Side-chain substitutions in a minibinder against an AbiEi antitoxin

Target, an AbiEi antitoxin and transcriptional regulator from a type IV toxin-antitoxin system of Pseudomonadota: MQTLTQVLLEQGWDKRVLDDTQFARLVGGTDARRYGLVNRALQAGELLRLKRGLYVMSPRFRQSLPHPFVVAQALLPASYVSFEAVLAHHGWIPEAVYATTSVTPGRKSIRHDVPGYGQFVFHPLALASGYFLSGVQRVELAGQHCLLASPLRALLDLACLRKWEWQGLPALLDGLRLDEDELCSVTHADIVQLQPVYKHQRARDYLDALAGALSSGREAA

Starting minibinder, 67 residues: DEEEDEEEDEEKAELLRKALYQFVDADLLSDEEIKAVYRETGRDLDKSAAKLLSMAMEAEEARDAAQ

Modelled complex:
Amino acid sequence: MQTLTQVLLEQGWDKRVLDDTQFARLVGGTDARRYGLVNRALQAGELLRLKRGLYVMSPRFRQSLPHPFVVAQALLPASYVSFEAVLAHHGWIPEAVYATTSVTPGRKSIRHDVPGYGQFVFHPLALASGYFLSGVQRVELAGQHCLLASPLRALLDLACLRKWEWQGLPALLDGLRLDEDELCSVTHADIVQLQPVYKHQRARDYLDALAGALSSGREAA
Amino acid sequence: DEEEDEEEDEEKAELLRKALYQFVDADLLSDEEIKAVYRETGRDLDKSAAKLLSMAMEAEEARDAAQ
């Protein structure tokens, strides 16, 4: 009888975040049989439990790591990845970002520290009603889907989280070591989509000031 | 008031379904499922949109796996 790990590798499911439904589809049989296979894989250190009912291959299988954004999505399905994690992902900032940071529609911040996979943090934001998904994208990474903010949405989510006041374009560029070419690629349509998203005037004023700075640069250039 | 709540729930269910089409085949969710989630969240559009999207993505994956 094959181990669960052998089945996952043979079926090409070793880079997935897995739940009980996916295991049932993969191996069949009774719940007791599946629980036995899962328990043996956990005890052998071949499978890691992220939370109840949610699993990944152990980080010791270095070629079998799911994408951290997929892990974040599975940890809290109603969330989307944003902030520095998205900015780094798209090359807007130069730093490697260890924490995967997400927005939750809930009211409380949540933190999961996952050995071998890193840190996952979920922040609520003060968004205007009905705009949670505006500027959010569905993407496929390592064969599974997740939700992440557009780069501009991620920047504004960060400004909202940190309660930034606009202090000019150089302050923004220097403060994040933000890639100016990436920021200047932002379109008018991108800006218009995000104008109604934030509940607090501070965040809306920040976007308006950013939009003005980008428009002036284009005209001067 | 019951008629006004049902009219609001129908209006918001249509709004939610429209928003979901940007991400997924929202036809995978019935109108009653959408309204039930809307009511369950306390008629919170954002919590409803996020939860419904999660549900629809799972349903789409299950459909595609069933081939």

The site on the target included a loop from L127 to L133, neighboring loop residues P77, A78 and P105, strand residues V136 to R138, H145 and L147, and helical residues R16, Q22 and R25. The binder met it with helix 3 and with F23 of helix 1. All structures and binding effects here, however plausible, were computed rather than measured. Throughout, substituted residues belong to the binder, and the partners they touch belong to the target.

1. The first step combined D46->E and A49->F. D46 had hydrogen-bonded to the target backbone from G130 to F132, while A49 grazed L133. Placed in the starting design, the pair shifted predicted binding very unfavorably. No reliable pose emerged, so contacts could not explain the loss.

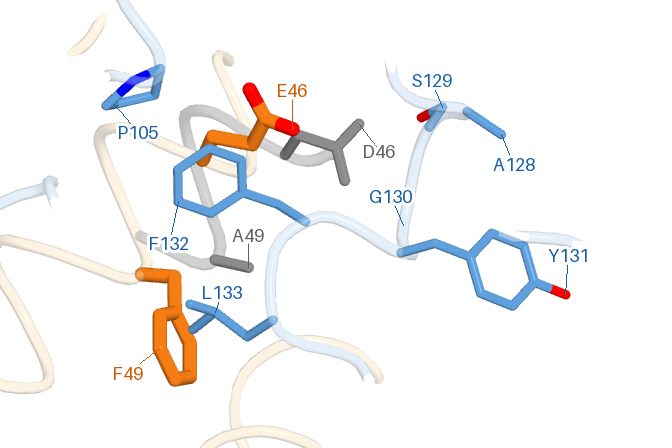
D46->E and A49->F near target P105 and A128 to L133, with old side chains gray, new ones orange and target residues blue. Throughout, dashed lines are the polar contacts of just the one model drawn; some don't hold up in repeat predictions, and the text doesn't count them.

2. D46->N and K47->M changed the loop-binding aspartate and a lysine resting on target P105. The predicted verdict on binding was an improvement, making this the best design so far and the basis for what followed. N46 kept the backbone hydrogen bonds and added L127 and A128, while M47 stayed on P105. An amide can donate hydrogen bonds as well as accept them, which may suit this loop, although neither substitution was tested alone.

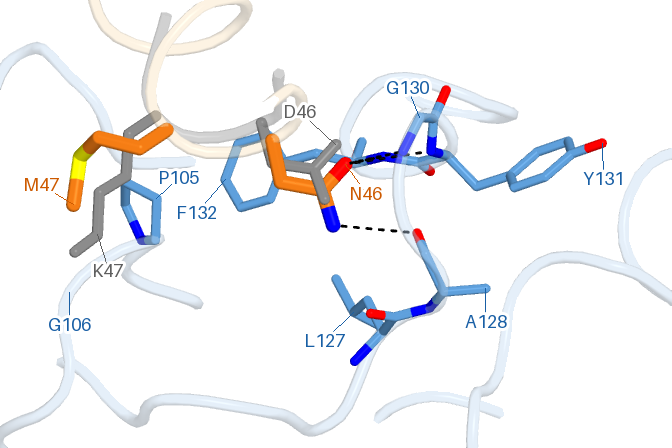
D46->N and K47->M near target P105, L127, A128 and G130 to F132.

3. F23->W, A50->L, L53->I and M57->F came together. F23 and L53 had shared target L133 and L147, A50 had faced A78, P105 and F132, and M57 had covered R138, H145 and L147. As a result of the substitutions, predicted affinity fell sharply. L50 additionally reached S79 and L133, but W23 lost V136, Q137 and L147, and I53 lost L133. The added bulk may have changed how the binder sat.

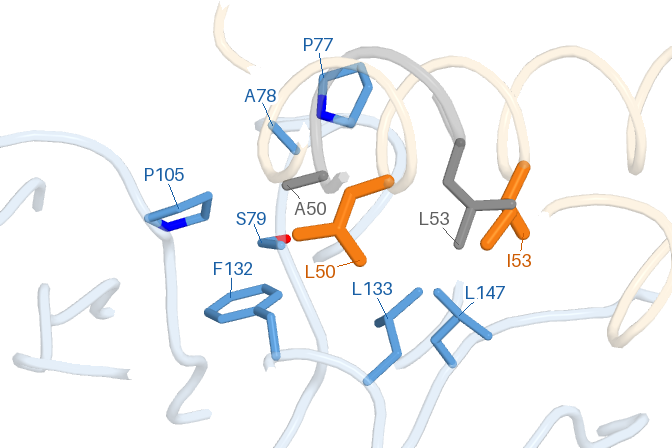
A50->L and L53->I near target A78, S79, F132, L133 and L147.

4. Next came V24->W, L53->M, E60->Q and E61->Q. V24 had skimmed target R138, L53 had touched L133 and L147, and E60 and E61 had formed salt bridges with R138 and R16, respectively. The computed consequence for complex formation was a loss. W24 lay against R138 and H145, and M53 kept its partners, but both salt bridges vanished. Removing charges opposite arginines plausibly outweighed the new packing.

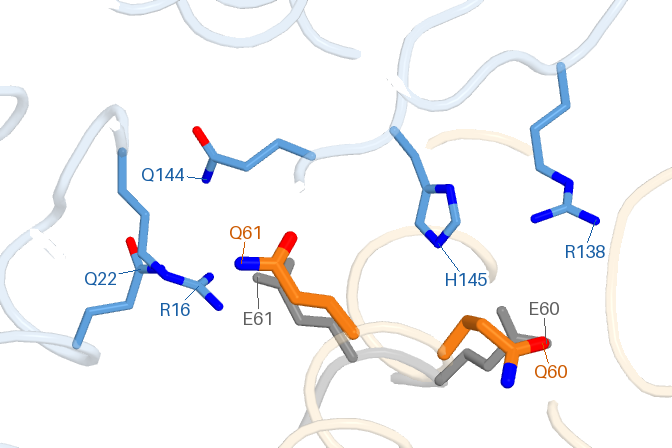
E60->Q and E61->Q near target R16, Q22, R138, Q144 and H145.

5. F23->I and N46->K replaced the ring lying on target L133, V136, Q137 and L147 and the amide bonded to the loop. Put simply, the binder was predicted to stick far less tightly. I23 lacked the backbone hydrogen bond that F23 had made to R138, and K46 bonded to the backbone of L125 in place of the earlier partners. Lysine was probably too long for that network, though either substitution could have contributed.

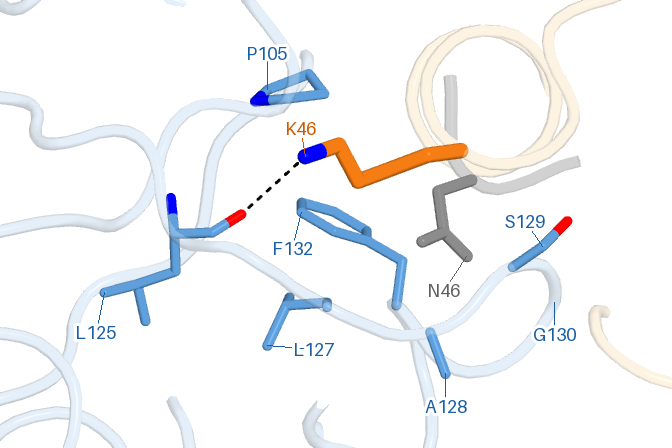
N46->K near target P105, L125, L127 to G130 and F132.

6. This step made F23->M, N46->L, A49->M and M57->Y. F23 and M57 had covered the target strands, N46 had held the loop, and A49 had touched L133. The set seemed to hurt modelled binding badly. The complex could not be placed with confidence, leaving the cause uncertain, although leucine's side chain cannot replace an amide's hydrogen bonds.

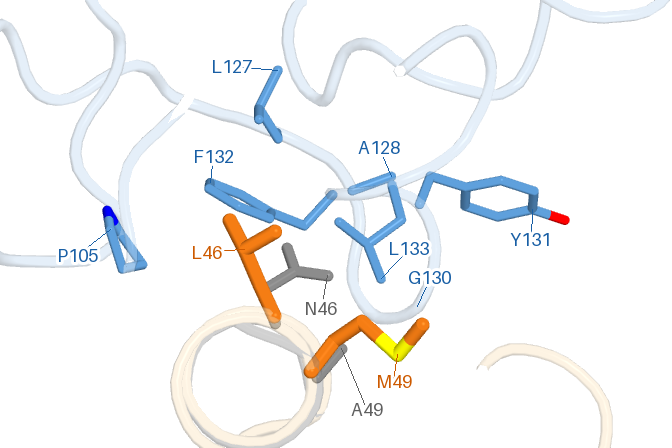
N46->L and A49->M, laid onto the earlier design's pose, near target L127, A128 and G130 to L133.

7. F23->E, N46->R, E60->Q and E61->Y altered the ring on the strands, the amide on the loop, and the partners of target R138 and R16. Placed in the best design so far, they shifted predicted binding very unfavorably. There was no dependable pose to inspect. Putting a charge on a hydrophobic patch while removing salt bridges elsewhere could have been responsible.

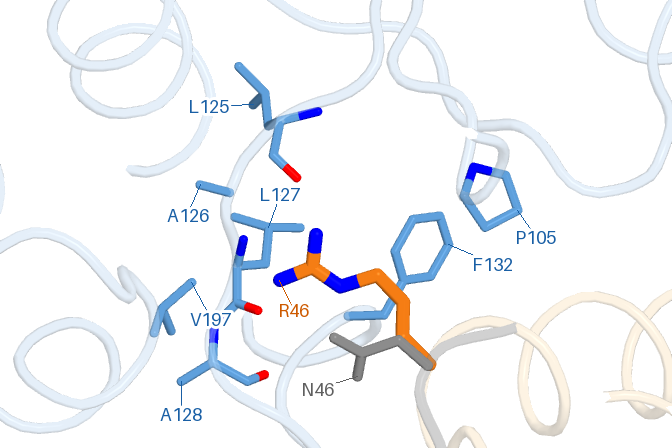
N46->R, laid onto the earlier design's pose, near target P105, L125 to A128 and F132.

8. F23->K and V24->D changed the ring spanning target L133 to L147 and its neighbor, which had only brushed R138. The verdict was much worse predicted binding. Neither new residue kept a stable contact, even though aspartate might in principle pair with R138. Charged side chains probably preferred water to this largely nonpolar patch.

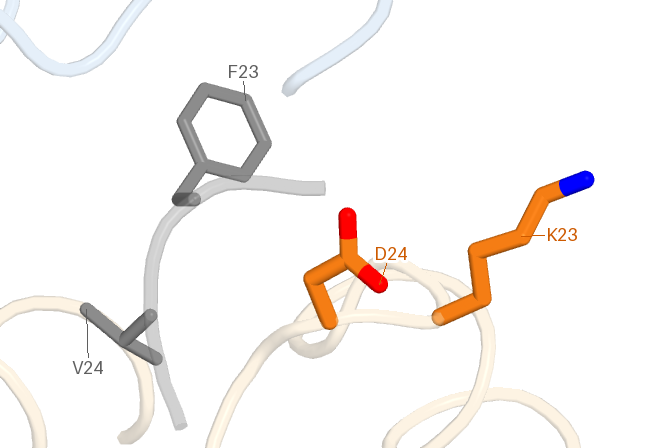
F23->K and V24->D, with the old binder laid onto the new pose and no target residue near enough to draw.

9. F23->W was paired with E60->D. Both old residues had engaged target R138, F23 through a backbone hydrogen bond and E60 through a salt bridge. After these substitutions, predicted affinity roughly held, and they were not carried forward. W23 retained that hydrogen bond, leaned on L133 and R138, and bonded to the V136 backbone, while D60 preserved the salt bridge. Keeping an aromatic ring and a negative charge apparently sufficed here, suggesting that W23 alone did not explain step 3.

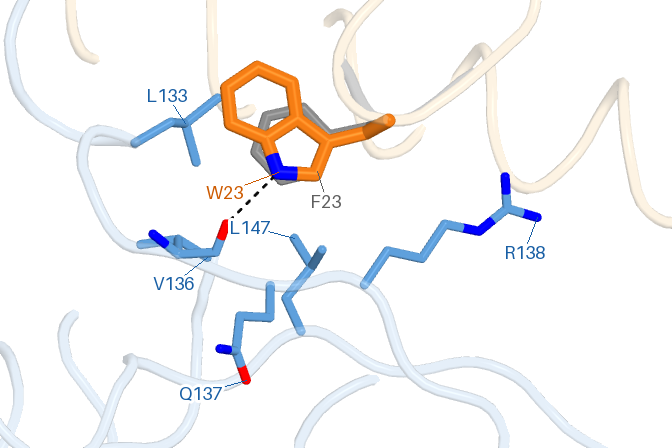
F23->W near target L133, V136 to R138 and L147.

10. F23->Y and V24->W enlarged the ring touching target L133 and L147 and the valine beside R138. For complex formation, the predicted consequence was a loss. Y23 hydrogen-bonded to the V136 backbone but gave up L133, L147 and the backbone bond to R138, while W24 rested on R138. The hydroxyl may have displaced the ring, though W24, also present in step 4, could share the blame.

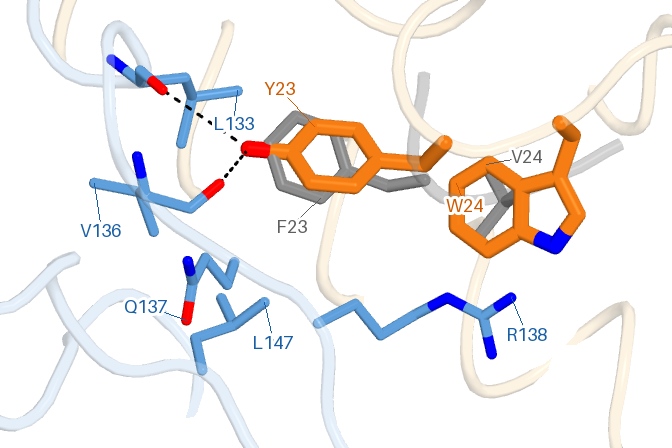
F23->Y and V24->W beside target L133, V136 to R138 and L147.

11. The substitutions here were F23->P, L45->M, S54->P and E60->R. F23 had lain across the target strands, L45 on G130, S54 on P77 and E60 against R138. In short, this binder was expected to stick much less tightly. M45 and P54 kept their partners, but P23 made only glancing contact and R60 sat near the equally positive R138. Lost packing, repulsion and prolines within helices were all plausible causes.

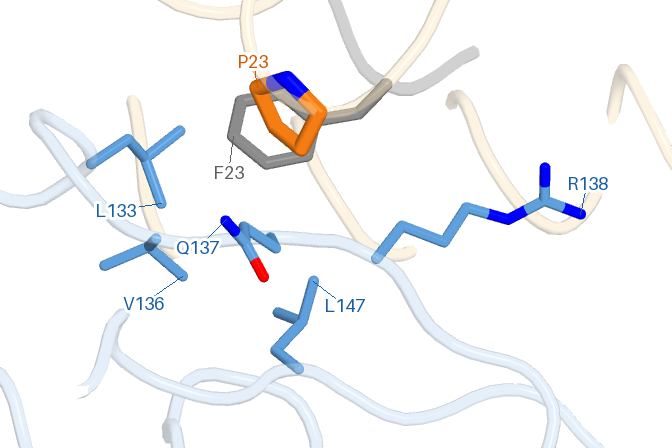
F23->P with target L133, V136 to R138 and L147.

12. F23->L, L45->I, A50->L and M57->F reshaped hydrophobic contacts. F23 and M57 had shared target L147, L45 had touched G130, and A50 had faced A78, P105 and F132. The combination appeared to hurt computed binding greatly. L23 lost V136, Q137 and L147, I45 moved to S129, and L50 and F57 kept their partners. Binder N46 lost its bonds to Y131 and F132, perhaps because the larger L50 nudged the helix.

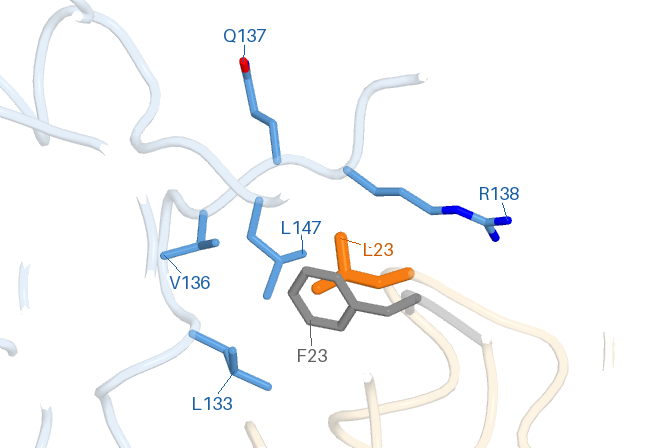
F23->L beside target L133, V136 to R138 and L147.

13. L53->Y and E61->Y replaced a leucine on target L133 and L147 and a glutamate engaging R16 and Q22. In the best design so far, they shifted predicted binding unfavorably. Y53 kept only L147, and Y61 hydrogen-bonded to H145 instead. Binder S54 and M57 also lost packing, suggesting a displaced helix on top of the missing salt bridge.

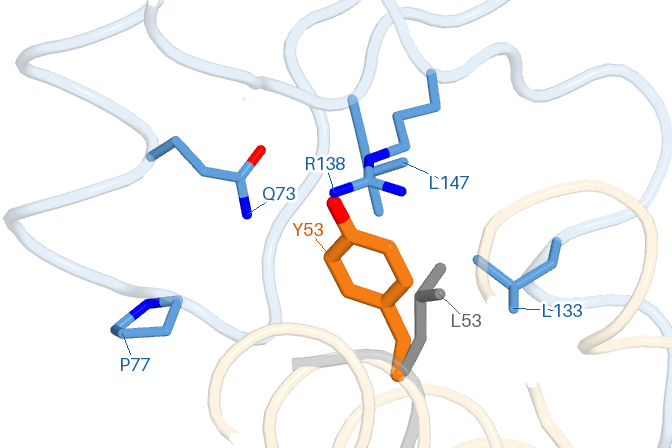
L53->Y near target Q73, P77, L133, R138 and L147.

14. F23->V, S54->P, M57->D and E60->L were made together. S54 had touched target P77, and the others had all engaged R138. The computed verdict was that binding worsened. V23 reached only L133, P54 stayed on P77, and L60 scarcely met R138, which now paired with D57. That salt bridge apparently could not offset the reduced packing and the loss of those from binder E60 and E61.

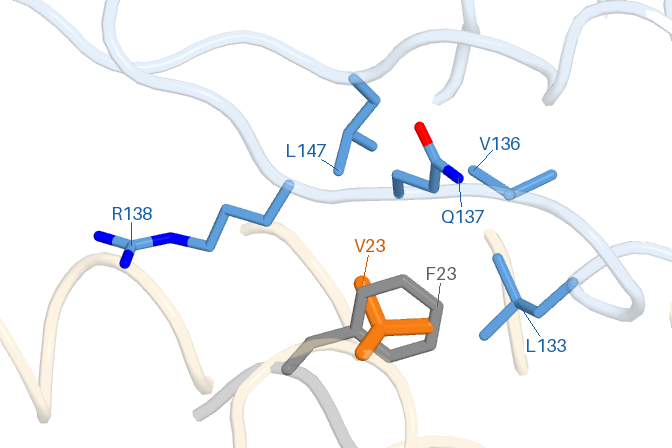
F23->V with target L133, V136 to R138 and L147.

15. A49->L and A50->F enlarged adjacent alanines, the first touching target L133 and the second A78, P105 and F132. As a result, predicted affinity dropped steeply. L49 stayed on L133, and F50 spread to S79, Y80, L133 and L147, but binder N46 lost S129 and its bond to Y131, and F23 lost Q137. The added bulk probably wedged the surfaces apart, a reminder that more contact need not mean a better fit.

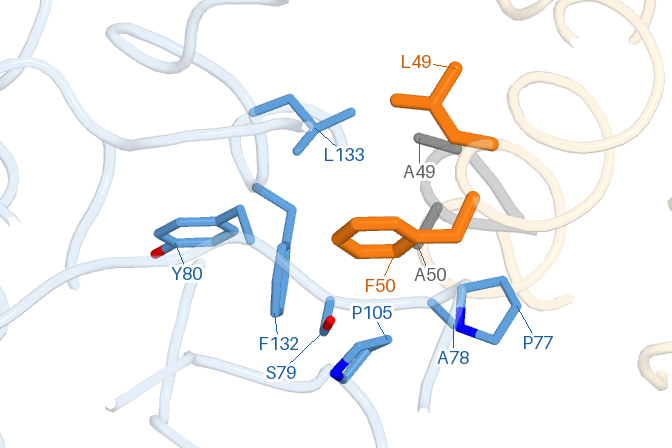
A49->L and A50->F near target P77 to Y80, P105, F132 and L133.

16. This step combined D5->Q, L15->F, K51->I and S54->A. D5 and L15 had made no lasting target contact, K51 had grazed A78, and S54 had touched P77. The predicted consequence for complex formation was a gain, and the substitutions were kept. F15 now reached G130, Q5 remained out of contact, and I51 and A54 kept their predecessors' partners. The new aromatic contact or alanine's preference for helices may have helped, but no substitution was isolated.

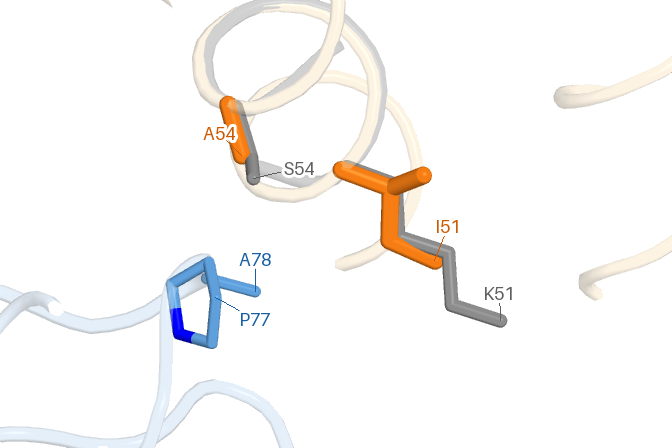
K51->I and S54->A near target P77 and A78.

The best design overall, with a confidently predicted interface, carried the substitutions from steps 2 and 16: DEEEQEEEDEEKAEFLRKALYQFVDADLLSDEEIKAVYRETGRDLNMSAAILLAMAMEAEEARDAAQ

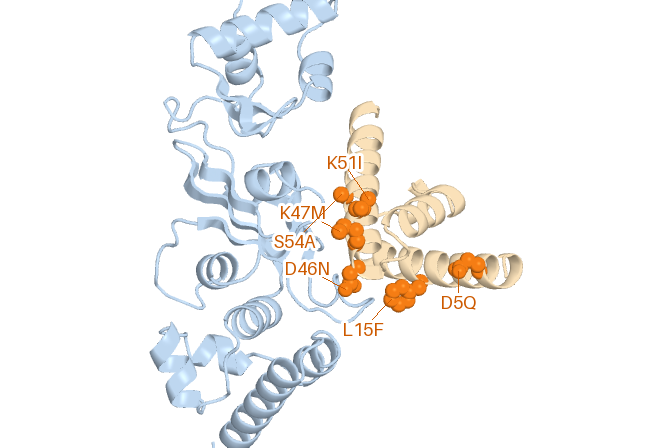
The whole final complex, with the target pale blue, the binder pale orange and side chains that differ from the start as orange spheres.

The predictions favored a binder with a short polar side chain at position 46, asparagine in the best design, hydrogen-bonding to the target loop around G130. They favored phenylalanine at 23, lying across target L133, V136, Q137 and L147, with tryptophan tolerated in one combination. Between these, they favored small alanines at binder 49 and 50, hydrophobic L53 and M57 against target L147, and, further along the helix, acidic residues at 60 and 61 facing target R138 and R16. Binder F15, M47 and A54 supplied nonpolar contacts with target G130, P105 and P77, although their individual value was unresolved.

The predictions disfavored designs with charged or nonaromatic residues at 23, long or nonpolar ones at 46, bulk at 49 and 50, helical prolines, or loss of the acids at 60 and 61. Because every step changed several residues, these preferences were inferred from combinations.